# Reading an antibody interface on an OmpR/PhoB-type domain

How does an antibody grip a surface where nonpolar side chains lie among charges and exposed backbone? Covering a nonpolar patch is generally favorable, but polar groups stripped of water need new partners. That is the problem posed by this largely helical site on an OmpR/PhoB-type domain-containing protein from Saccharothrix.

Target sequence: MWRNGAVIELKLSPENHTVTTPDGARARLTPAEFRVLAYLLANRGRVLTVEEITTATGVRCIRSAVSKLRYKLGPARLLIHGVYGIGYLLREHV

Starting antibody Fv: VH: QVQLVESGGGVVQPGGSLRLSCAASGFTFSDHVMHWVRQVPGKGLEWVAIIGIKESLKYYADSVQGRFTISRDNSKKTLFLRMNSLRAEDTAVYYCAKQGRLHFGLDYWGQGTLVTVSS VL: DIQMTQSPSTLSASVGDRVTITCRASQGIDDLLAWYQQKPGKAPKLLIYKASSLESGVPSRFSGSGSGTEFTLTITSLQPEDFATYYCQQGLLILTFGQGTKVEIK

Modelled complex:
């Protein structure tokens, strides 16, 4: 059982737009959700503005995409932290 | 100006190991996603590995999964590739590449370091 | 794996020609496609990202178009320095390159 200091790994599969959490659970993402999660994951640990995420991914409704991502991630949704007035951060730990 | 300089290439026997380094300058290294890409002389480009801005995200091409390890030292502005269980098909020029800030393209590349795996 | 297929593999052209290179993805990749130029003995250079966005410092004679599965790189008036090999690349975290298109002087 991993705790404080252990990084929660998310595995993305671009061929079928799925994410796998460490417990083996898989979720199918829309293309928009996949692009947003991939960008957050590559920049994990850095606060990203909504404008930056929109520019990088081409996704216009970032808040909607993140809301759907959080729902599909189940317990792992706690990794996606909203930074009020700024944007989002994918954390390494819950 | 952005500069990436690879080193550590050389000749090694099959089954051997090698560690490549990439010294970075001219940008905030710790803020950028980094990649290794290889090219067999006279052939096309083959992506090898990615590392996120921290050690928490790493992905590999299927051809190297389990044998190669990408890593970074942000304080030293250095990217690494440790290659174990080397095979003849790993013979290539290995490039260090920086991902752009607001896209997924590789906007700066080093000049590469040659790895030759031969008996 | 998402496969990227370029056509043609080799193209002979003269200075001043309009050159078109096609890249096809085995499944939809939206606009997440980059183009690179590589000259012999040199590292690749980014030309286009997000299918159609020109990288800073790249001449305006280069343009990219397409989305989904089919993409095109166009050089509207080929210059002597444009004789090179061109690669497309898809992917966000796991990348795939096309096999390359060599543009040669006629």
């Amino acid at each position: 059982m991993w705790r404080n200091g252990a990084v929660i790994e998310l595995k993305l599969s671009p061929e079928n737009h799925t994410v796998t959490t460490p417990d083996g659970a898989r979720a199918r993402l829309t293309p928009a959700e996949f692009r947003v999660l991939a960008y957050l994951l590559a920049n994990r640990g850095r606060v990203l503005t909504v404008e930056e995420i929109t520019t990088a991914t081409g996704v216009r409704c970032i808040r909607s995409a993140v809301s759907k991502l959080r729902y599909k991630l189940g317990p792992a949704r706690l990794l996606i932290h909203g930074v009020y007035g700024i944007g989002y951060l994918l954390r390494e730990h819950v | 100006q952005v500069q990436l300089v690879e080193s550590g290439g050389g000749v090694v026997q099959p089954g051997g190991s090698l560690r490549l380094s990439c010294a970075a300058s001219g940008f905030t290294f710790s803020d950028h996603v980094m990649h290794w890409v290889r090219q067999v002389p006279g052939k096309g480009l083959e992506w090898v590995a990615i590392i996120g801005i921290k050690e928490s995200l790493k992905y590999y091409a299927d051809s190297v999964q389990g044998r190669f390890t990408i890593s970074r030292d942000n304080s030293k502005k250095t990217l690494f590739l440790r290659m174990n269980s080397l095979r003849a098909e790993d013979t290539a020029v290995y490039y260090c590449a920086k991902q752009g800030r607001l896209h997924f393209g590789l906007d700066y590349w080093g000049q590469g370091t040659l790895v030759t795996v031969s008996s | 794996d998402i496969q990227m297929t370029q056509s043609p593999s080799t193209l002979s052209a003269s200075v001043g020609d309009r050159v078109t290179i096609t890249c096809r993805a085995s499944q939809g990749i939206d606009d997440l496609l980059a183009w690179y130029q590589q000259k012999p003995g040199k590292a690749p250079k980014l030309l286009i990202y997000k299918a159609s966005s020109l990288e800073s410092g790249v001449p305006s004679r280069f343009s990219g178009s397409g989305s989904g599965t089919e993409f095109t790189l166009t050089i509207t008036s080929l210059q002597p320095e444009d004789f090179a090999t061109y690669y497309c690349q898809q992917g966000l975290l796991i990348l795939t390159f096309g096999q390359g298109t060599k543009v040669e002087i006629k």

Residues are numbered sequentially along each chain, without an antibody numbering scheme. Every structure and outcome here is a computed prediction, and none is a laboratory measurement. Each mutant is built on, and compared with, the best design so far.

## Light-chain CDR3 and heavy-chain CDR2

Light-chain L92 rests against target F34 and R35. What comes of L to I at position 92?

Prediction: A gain in modelled binding, and the mutation is carried forward. Isoleucine touches the same residues, while heavy-chain R101 stops packing against target R46. The different branching may fit better, but the contacts do not explain the gain.

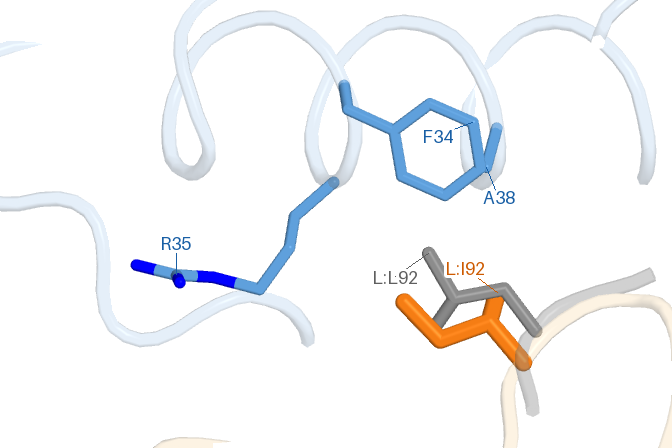
L to I at light-chain position 92, with the old side chain gray, the new one orange, and target F34, R35 and A38 blue. Throughout, dashed lines are the polar contacts of just the one model drawn; some don't hold up in repeat predictions, and the text doesn't count them.

Heavy-chain K54 grazes target R44, G45 and E92, and light-chain I94 lies against target P14. What about K to A at position 54 with I to L at position 94?

Prediction: The mutant is predicted to bind far worse and is dropped. It has no reliable placement on the target, so the cause cannot be traced to either mutation.

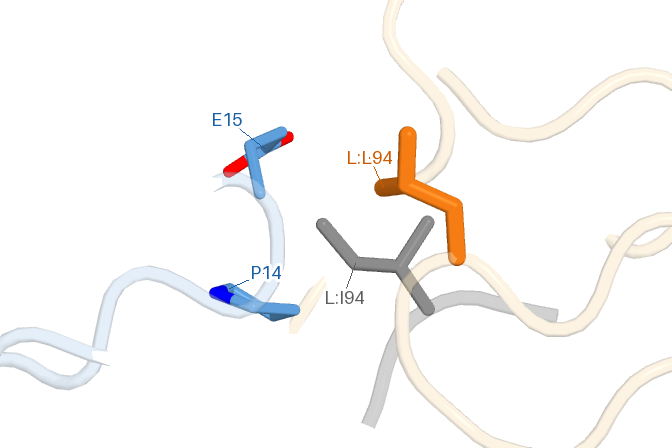
I to L at light-chain position 94, overlaid on the earlier design's pose near target P14 and E15.

## Heavy-chain CDR2 and CDR3

Heavy-chain I53 touches target N43 and R46, and its backbone hydrogen-bonds to that of target A42. How does I to T at position 53 fare?

Prediction: Expected binding is essentially unchanged, so isoleucine stays. Threonine keeps the backbone bond and N43 contact, and adds hydrogen bonds to the target backbone at A42 and R44. Heavy-chain D31 now meets target R46, heavy-chain K54 settles against target R44 and E92, and light-chain I92 leaves target F34. The new bonds may only repay the cost of taking a hydroxyl out of water.

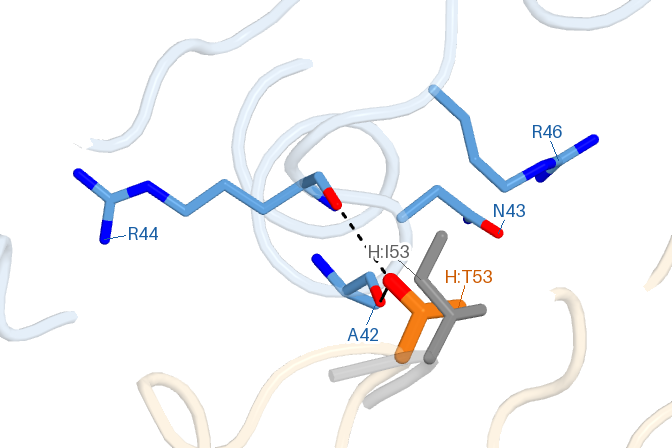
I to T at heavy-chain position 53, beside target A42, N43, R44 and R46.

Heavy-chain R101 forms a salt bridge with target E52, sits near the like-charged R46 and bonds through its backbone to Y39. What if R to Q at position 101 accompanies I to Y at heavy-chain position 53, which contacts target A42, N43 and R46?

Prediction: A large predicted loss, and neither mutation is kept. No dependable complex emerges. Tyrosine may be too bulky, or the salt bridge may be missed.

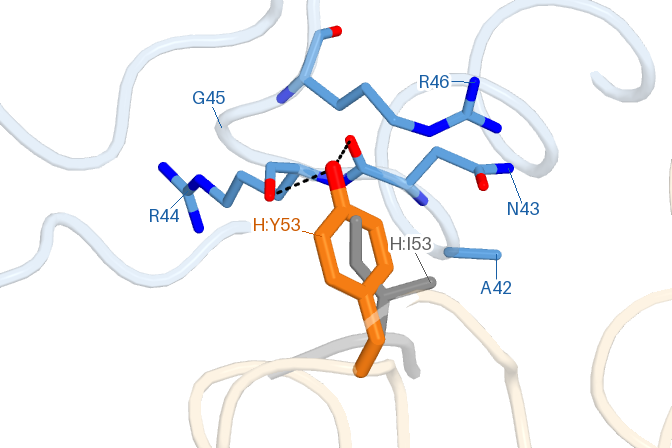
I to Y at heavy-chain position 53, with target A42 through R46.

Heavy-chain L102 leans on target E52 and T55. What happens when L to M at position 102 joins I to T at heavy-chain position 53, beside target A42, N43 and R46?

Prediction: This pair is predicted to bind better, and both are carried forward. Threonine makes its earlier bonds, and the heavy-chain D31 and K54 contacts reappear. M102 still touches E52 and T55, while its backbone bonds to the backbone of target A56 and takes over the Y39 bond from heavy-chain R101. Since threonine alone is neutral, methionine probably supplies the gain, perhaps because its flexibility lets the loop settle.

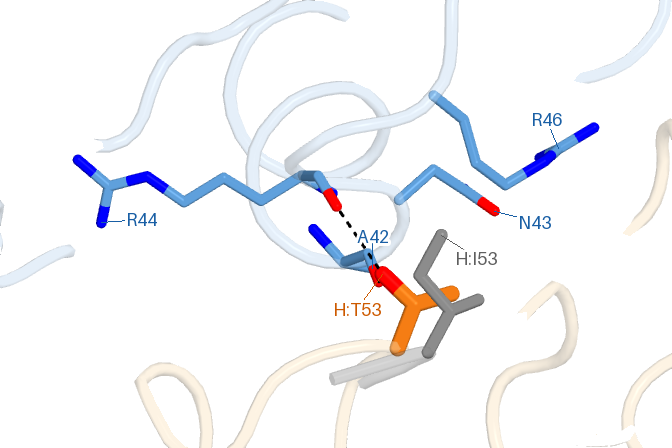
I to T at heavy-chain position 53, among target A42, N43, R44 and R46.

## Heavy-chain CDR1 and CDR2, with light-chain CDR3

Heavy-chain D31 lies against target R46. What does D to N at position 31 do?

Prediction: Modelled binding holds level, and aspartate stays. Asparagine also touches R46, suggesting that this contact does not need a negative charge.

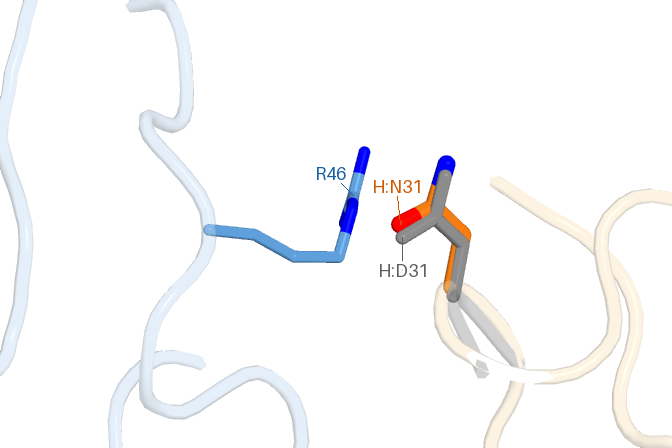
D to N at heavy-chain position 31, next to target R46.

Heavy-chain K54 rests on target R44 and E92, and light-chain I94 on target P14. What follows from K to G at position 54 plus I to K at position 94?

Prediction: A predicted loss, so both are discarded. Glycine has no lasting contact, while the new lysine trades P14 for a salt bridge with target E15. Lost packing at either position could be responsible.

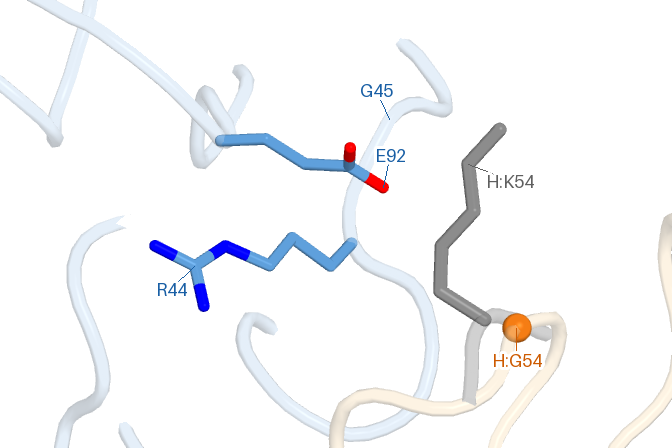
K to G at heavy-chain position 54, near target R44, G45 and E92.

Heavy-chain V33 sits against target A42. How does V to E at position 33 turn out?

Prediction: The mutant is predicted to bind much worse, and valine remains. No trustworthy binding arrangement is found. A carboxylate facing alanine's methyl group would probably lose water without gaining a partner.

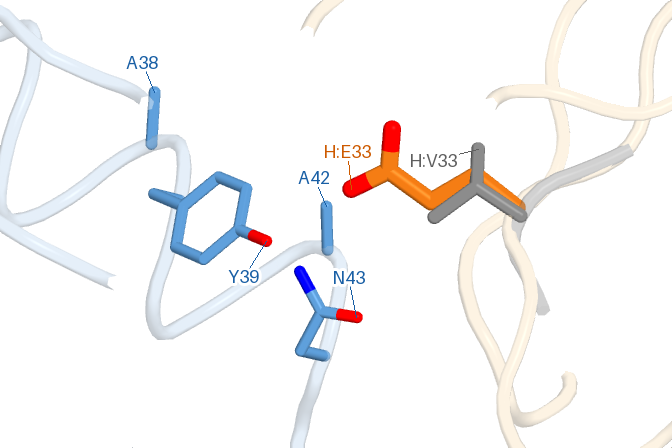
V to E at heavy-chain position 33, overlaid on the earlier design's pose near target A38, Y39, A42 and N43.

Heavy-chain D31 touches target R46, and light-chain I94 touches target P14. What about D to N at position 31 with I to K at position 94?

Prediction: The pair is predicted to bind worse and is set aside. Both contacts survive, and lysine adds a salt bridge to target E15. Asparagine alone is neutral, which points to lysine, whose bridge may not repay the cost of partly burying a charge.

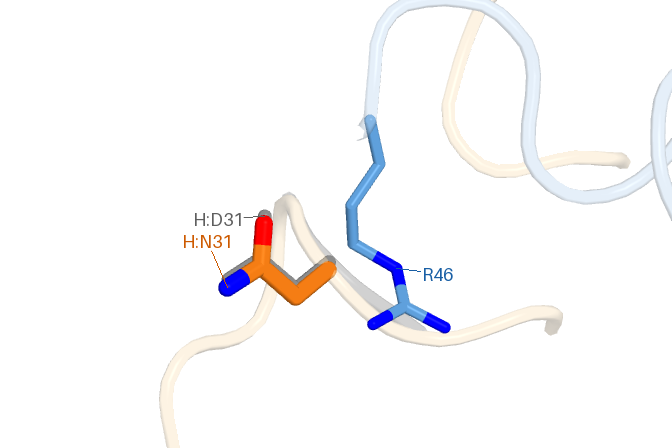
D to N at heavy-chain position 31, facing target R46.

Heavy-chain H32 has no persistent target contact. What if H to Y at position 32 accompanies I to K at light-chain position 94, the neighbor of target P14?

Prediction: Little change in computed binding, and neither is adopted. Tyrosine finds no stable contact, lysine touches P14 and bridges to target E15, and heavy-chain R101 gains packing against target E52. Tyrosine might indirectly offset a cost of lysine, but it is not tested alone.

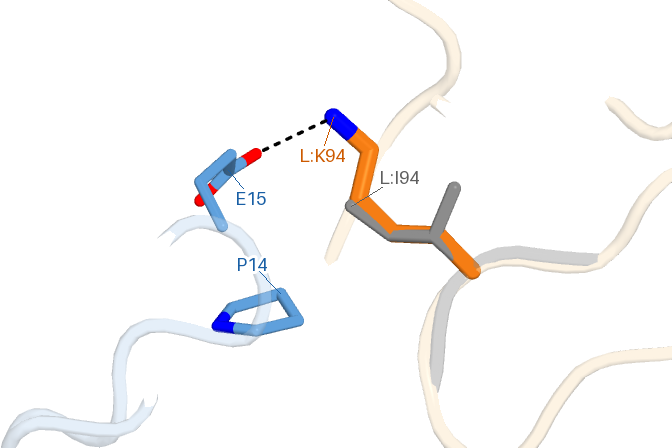
I to K at light-chain position 94, with target P14 and E15.

## Heavy-chain CDR3 and CDR2, with light-chain CDR1

Heavy-chain M102 engages target Y39, E52, T55 and A56, while light-chain D30 forms a salt bridge with target R35. What results from M to R at position 102 with D to Q at position 30?

Prediction: A steep predicted loss, so both are rejected. The antibody cannot be placed with confidence. Adding charge at a packing position and removing R35's acidic partner are both plausible causes.

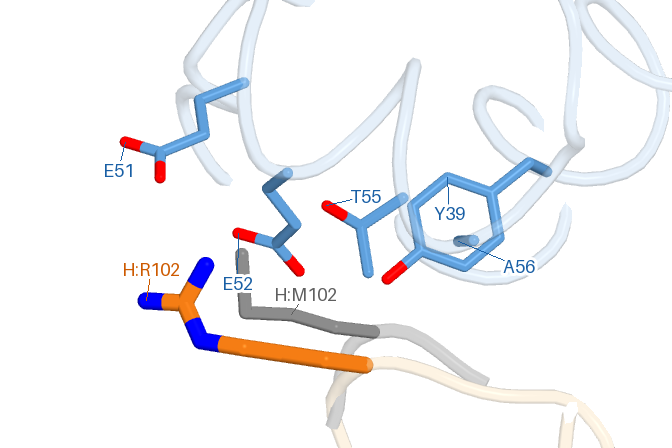
M to R at heavy-chain position 102, near target Y39, E51, E52, T55 and A56.

Heavy-chain Y59 hydrogen-bonds to the backbone of target L12 and touches P14, whereas heavy-chain G105 has no regular target contact. How do Y to F at position 59 and G to S at position 105 fare together?

Prediction: A predicted gain, and both are carried forward. Phenylalanine gives up the hydrogen bond and nestles against L12 and P14, while light-chain L93 leaves target L12. A nonpolar ring may suit this patch better. Serine makes no lasting target contact, though it could contribute by shaping its loop.

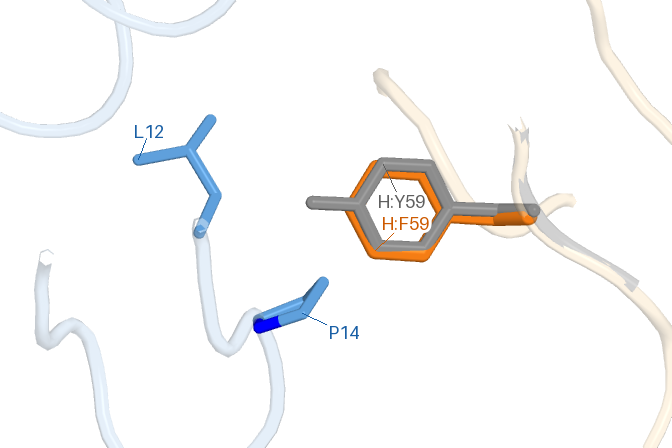
Y to F at heavy-chain position 59, beside target L12 and P14.

Heavy-chain T53 bonds to the target backbone at A42 and R44 and touches N43. What does T to D at position 53 bring?

Prediction: The mutant is predicted to bind worse, so threonine stays. Aspartate loses the side-chain bond to A42 but keeps the other contacts. Heavy-chain S56 gains contacts with target L41 and R44, while heavy-chain K54 leaves target R44 and E92. Isoleucine also lacks that A42 bond without penalty, so a charge near backbone carbonyls is the likelier cost.

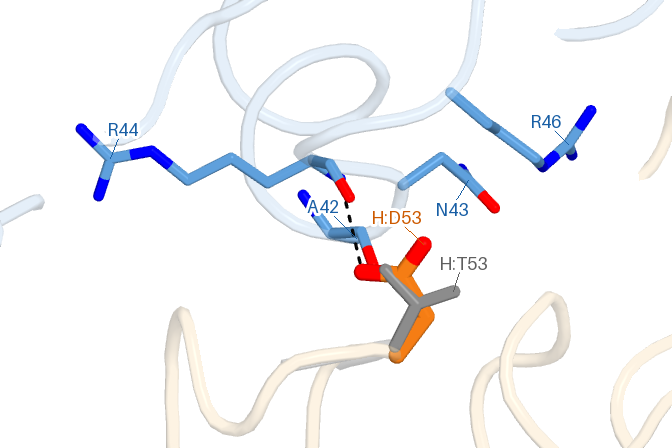
T to D at heavy-chain position 53, with target A42, N43, R44 and R46.

Heavy-chain M102 now touches target E51, E52 and T55 and bonds to Y39 and A56, while light-chain D30 pairs with target R35. What about M to V at position 102 with D to V at position 30?

Prediction: The predicted loss is large, and neither is kept. Heavy-chain V102 reaches only T55, the Y39 bond returns to heavy-chain R101, and light-chain V30 merely brushes R35. Shorter reach and the missing salt bridge may both matter.

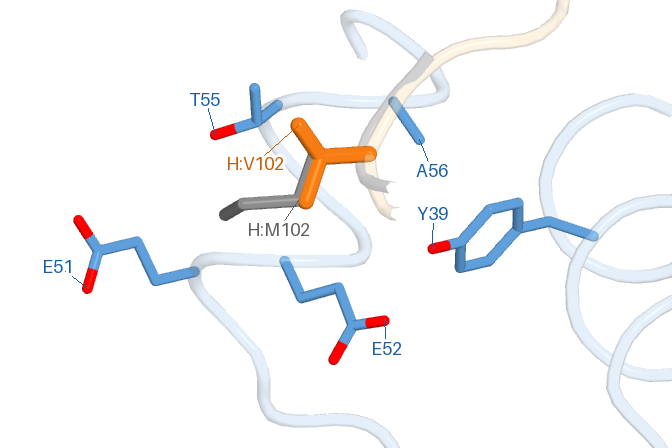
M to V at heavy-chain position 102, near target Y39, E51, E52, T55 and A56.

Heavy-chain G52 skims target A42, and heavy-chain L57 covers target L41 and A42. What follows from G to F at position 52 with L to W at position 57?

Prediction: This mutant is predicted to bind far worse and is dropped. No convincing complex forms in the model, possibly because one or both rings crowd the target helix.

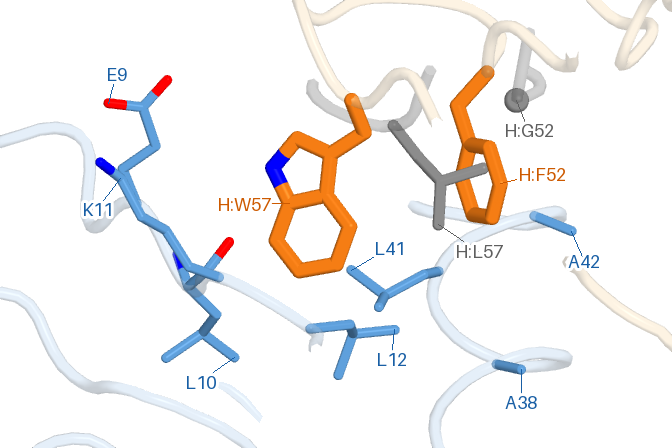
L to W at heavy-chain position 57 and G to F at position 52, near target residues including L12, A38, L41 and A42.

## The whole interface

The overall best design is predicted to bind far better than the start. It carries L to I at light-chain position 92 and, in the heavy chain, I to T at position 53, Y to F at position 59, L to M at position 102 and G to S at position 105.

Final sequence: VH: QVQLVESGGGVVQPGGSLRLSCAASGFTFSDHVMHWVRQVPGKGLEWVAIIGTKESLKFYADSVQGRFTISRDNSKKTLFLRMNSLRAEDTAVYYCAKQGRMHFSLDYWGQGTLVTVSS VL: DIQMTQSPSTLSASVGDRVTITCRASQGIDDLLAWYQQKPGKAPKLLIYKASSLESGVPSRFSGSGSGTEFTLTITSLQPEDFATYYCQQGILILTFGQGTKVEIK

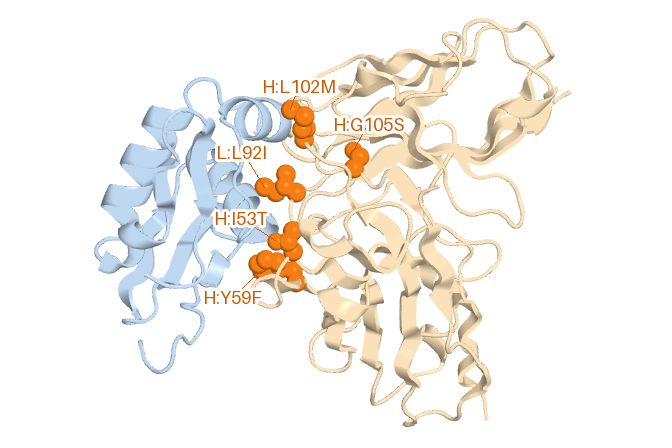
The final complex, with the target pale blue, the binder pale orange and side chains that differ from the start as orange spheres.

The predictions favor modest nonpolar side chains at heavy-chain positions 33 and 57, around target L41 and A42, and uncharged threonine or isoleucine at position 53. They favor flexible methionine at heavy-chain position 102, against target E51, E52 and T55. Heavy-chain F59, tested only with S105, joins light-chain I92, L93 and I94 in covering target L12, P14, F34 and A38.

The salt bridges from light-chain D30 to target R35 and from heavy-chain R101 to target E52 look worth keeping, though neither is tested alone. The predictions discourage acidic residues at heavy-chain positions 33 and 53 and, less certainly, bulky rings around target A42 and arginine or valine at heavy-chain position 102. Lysine at light-chain position 94 brings no predicted gain in any pairing, despite its new salt bridge.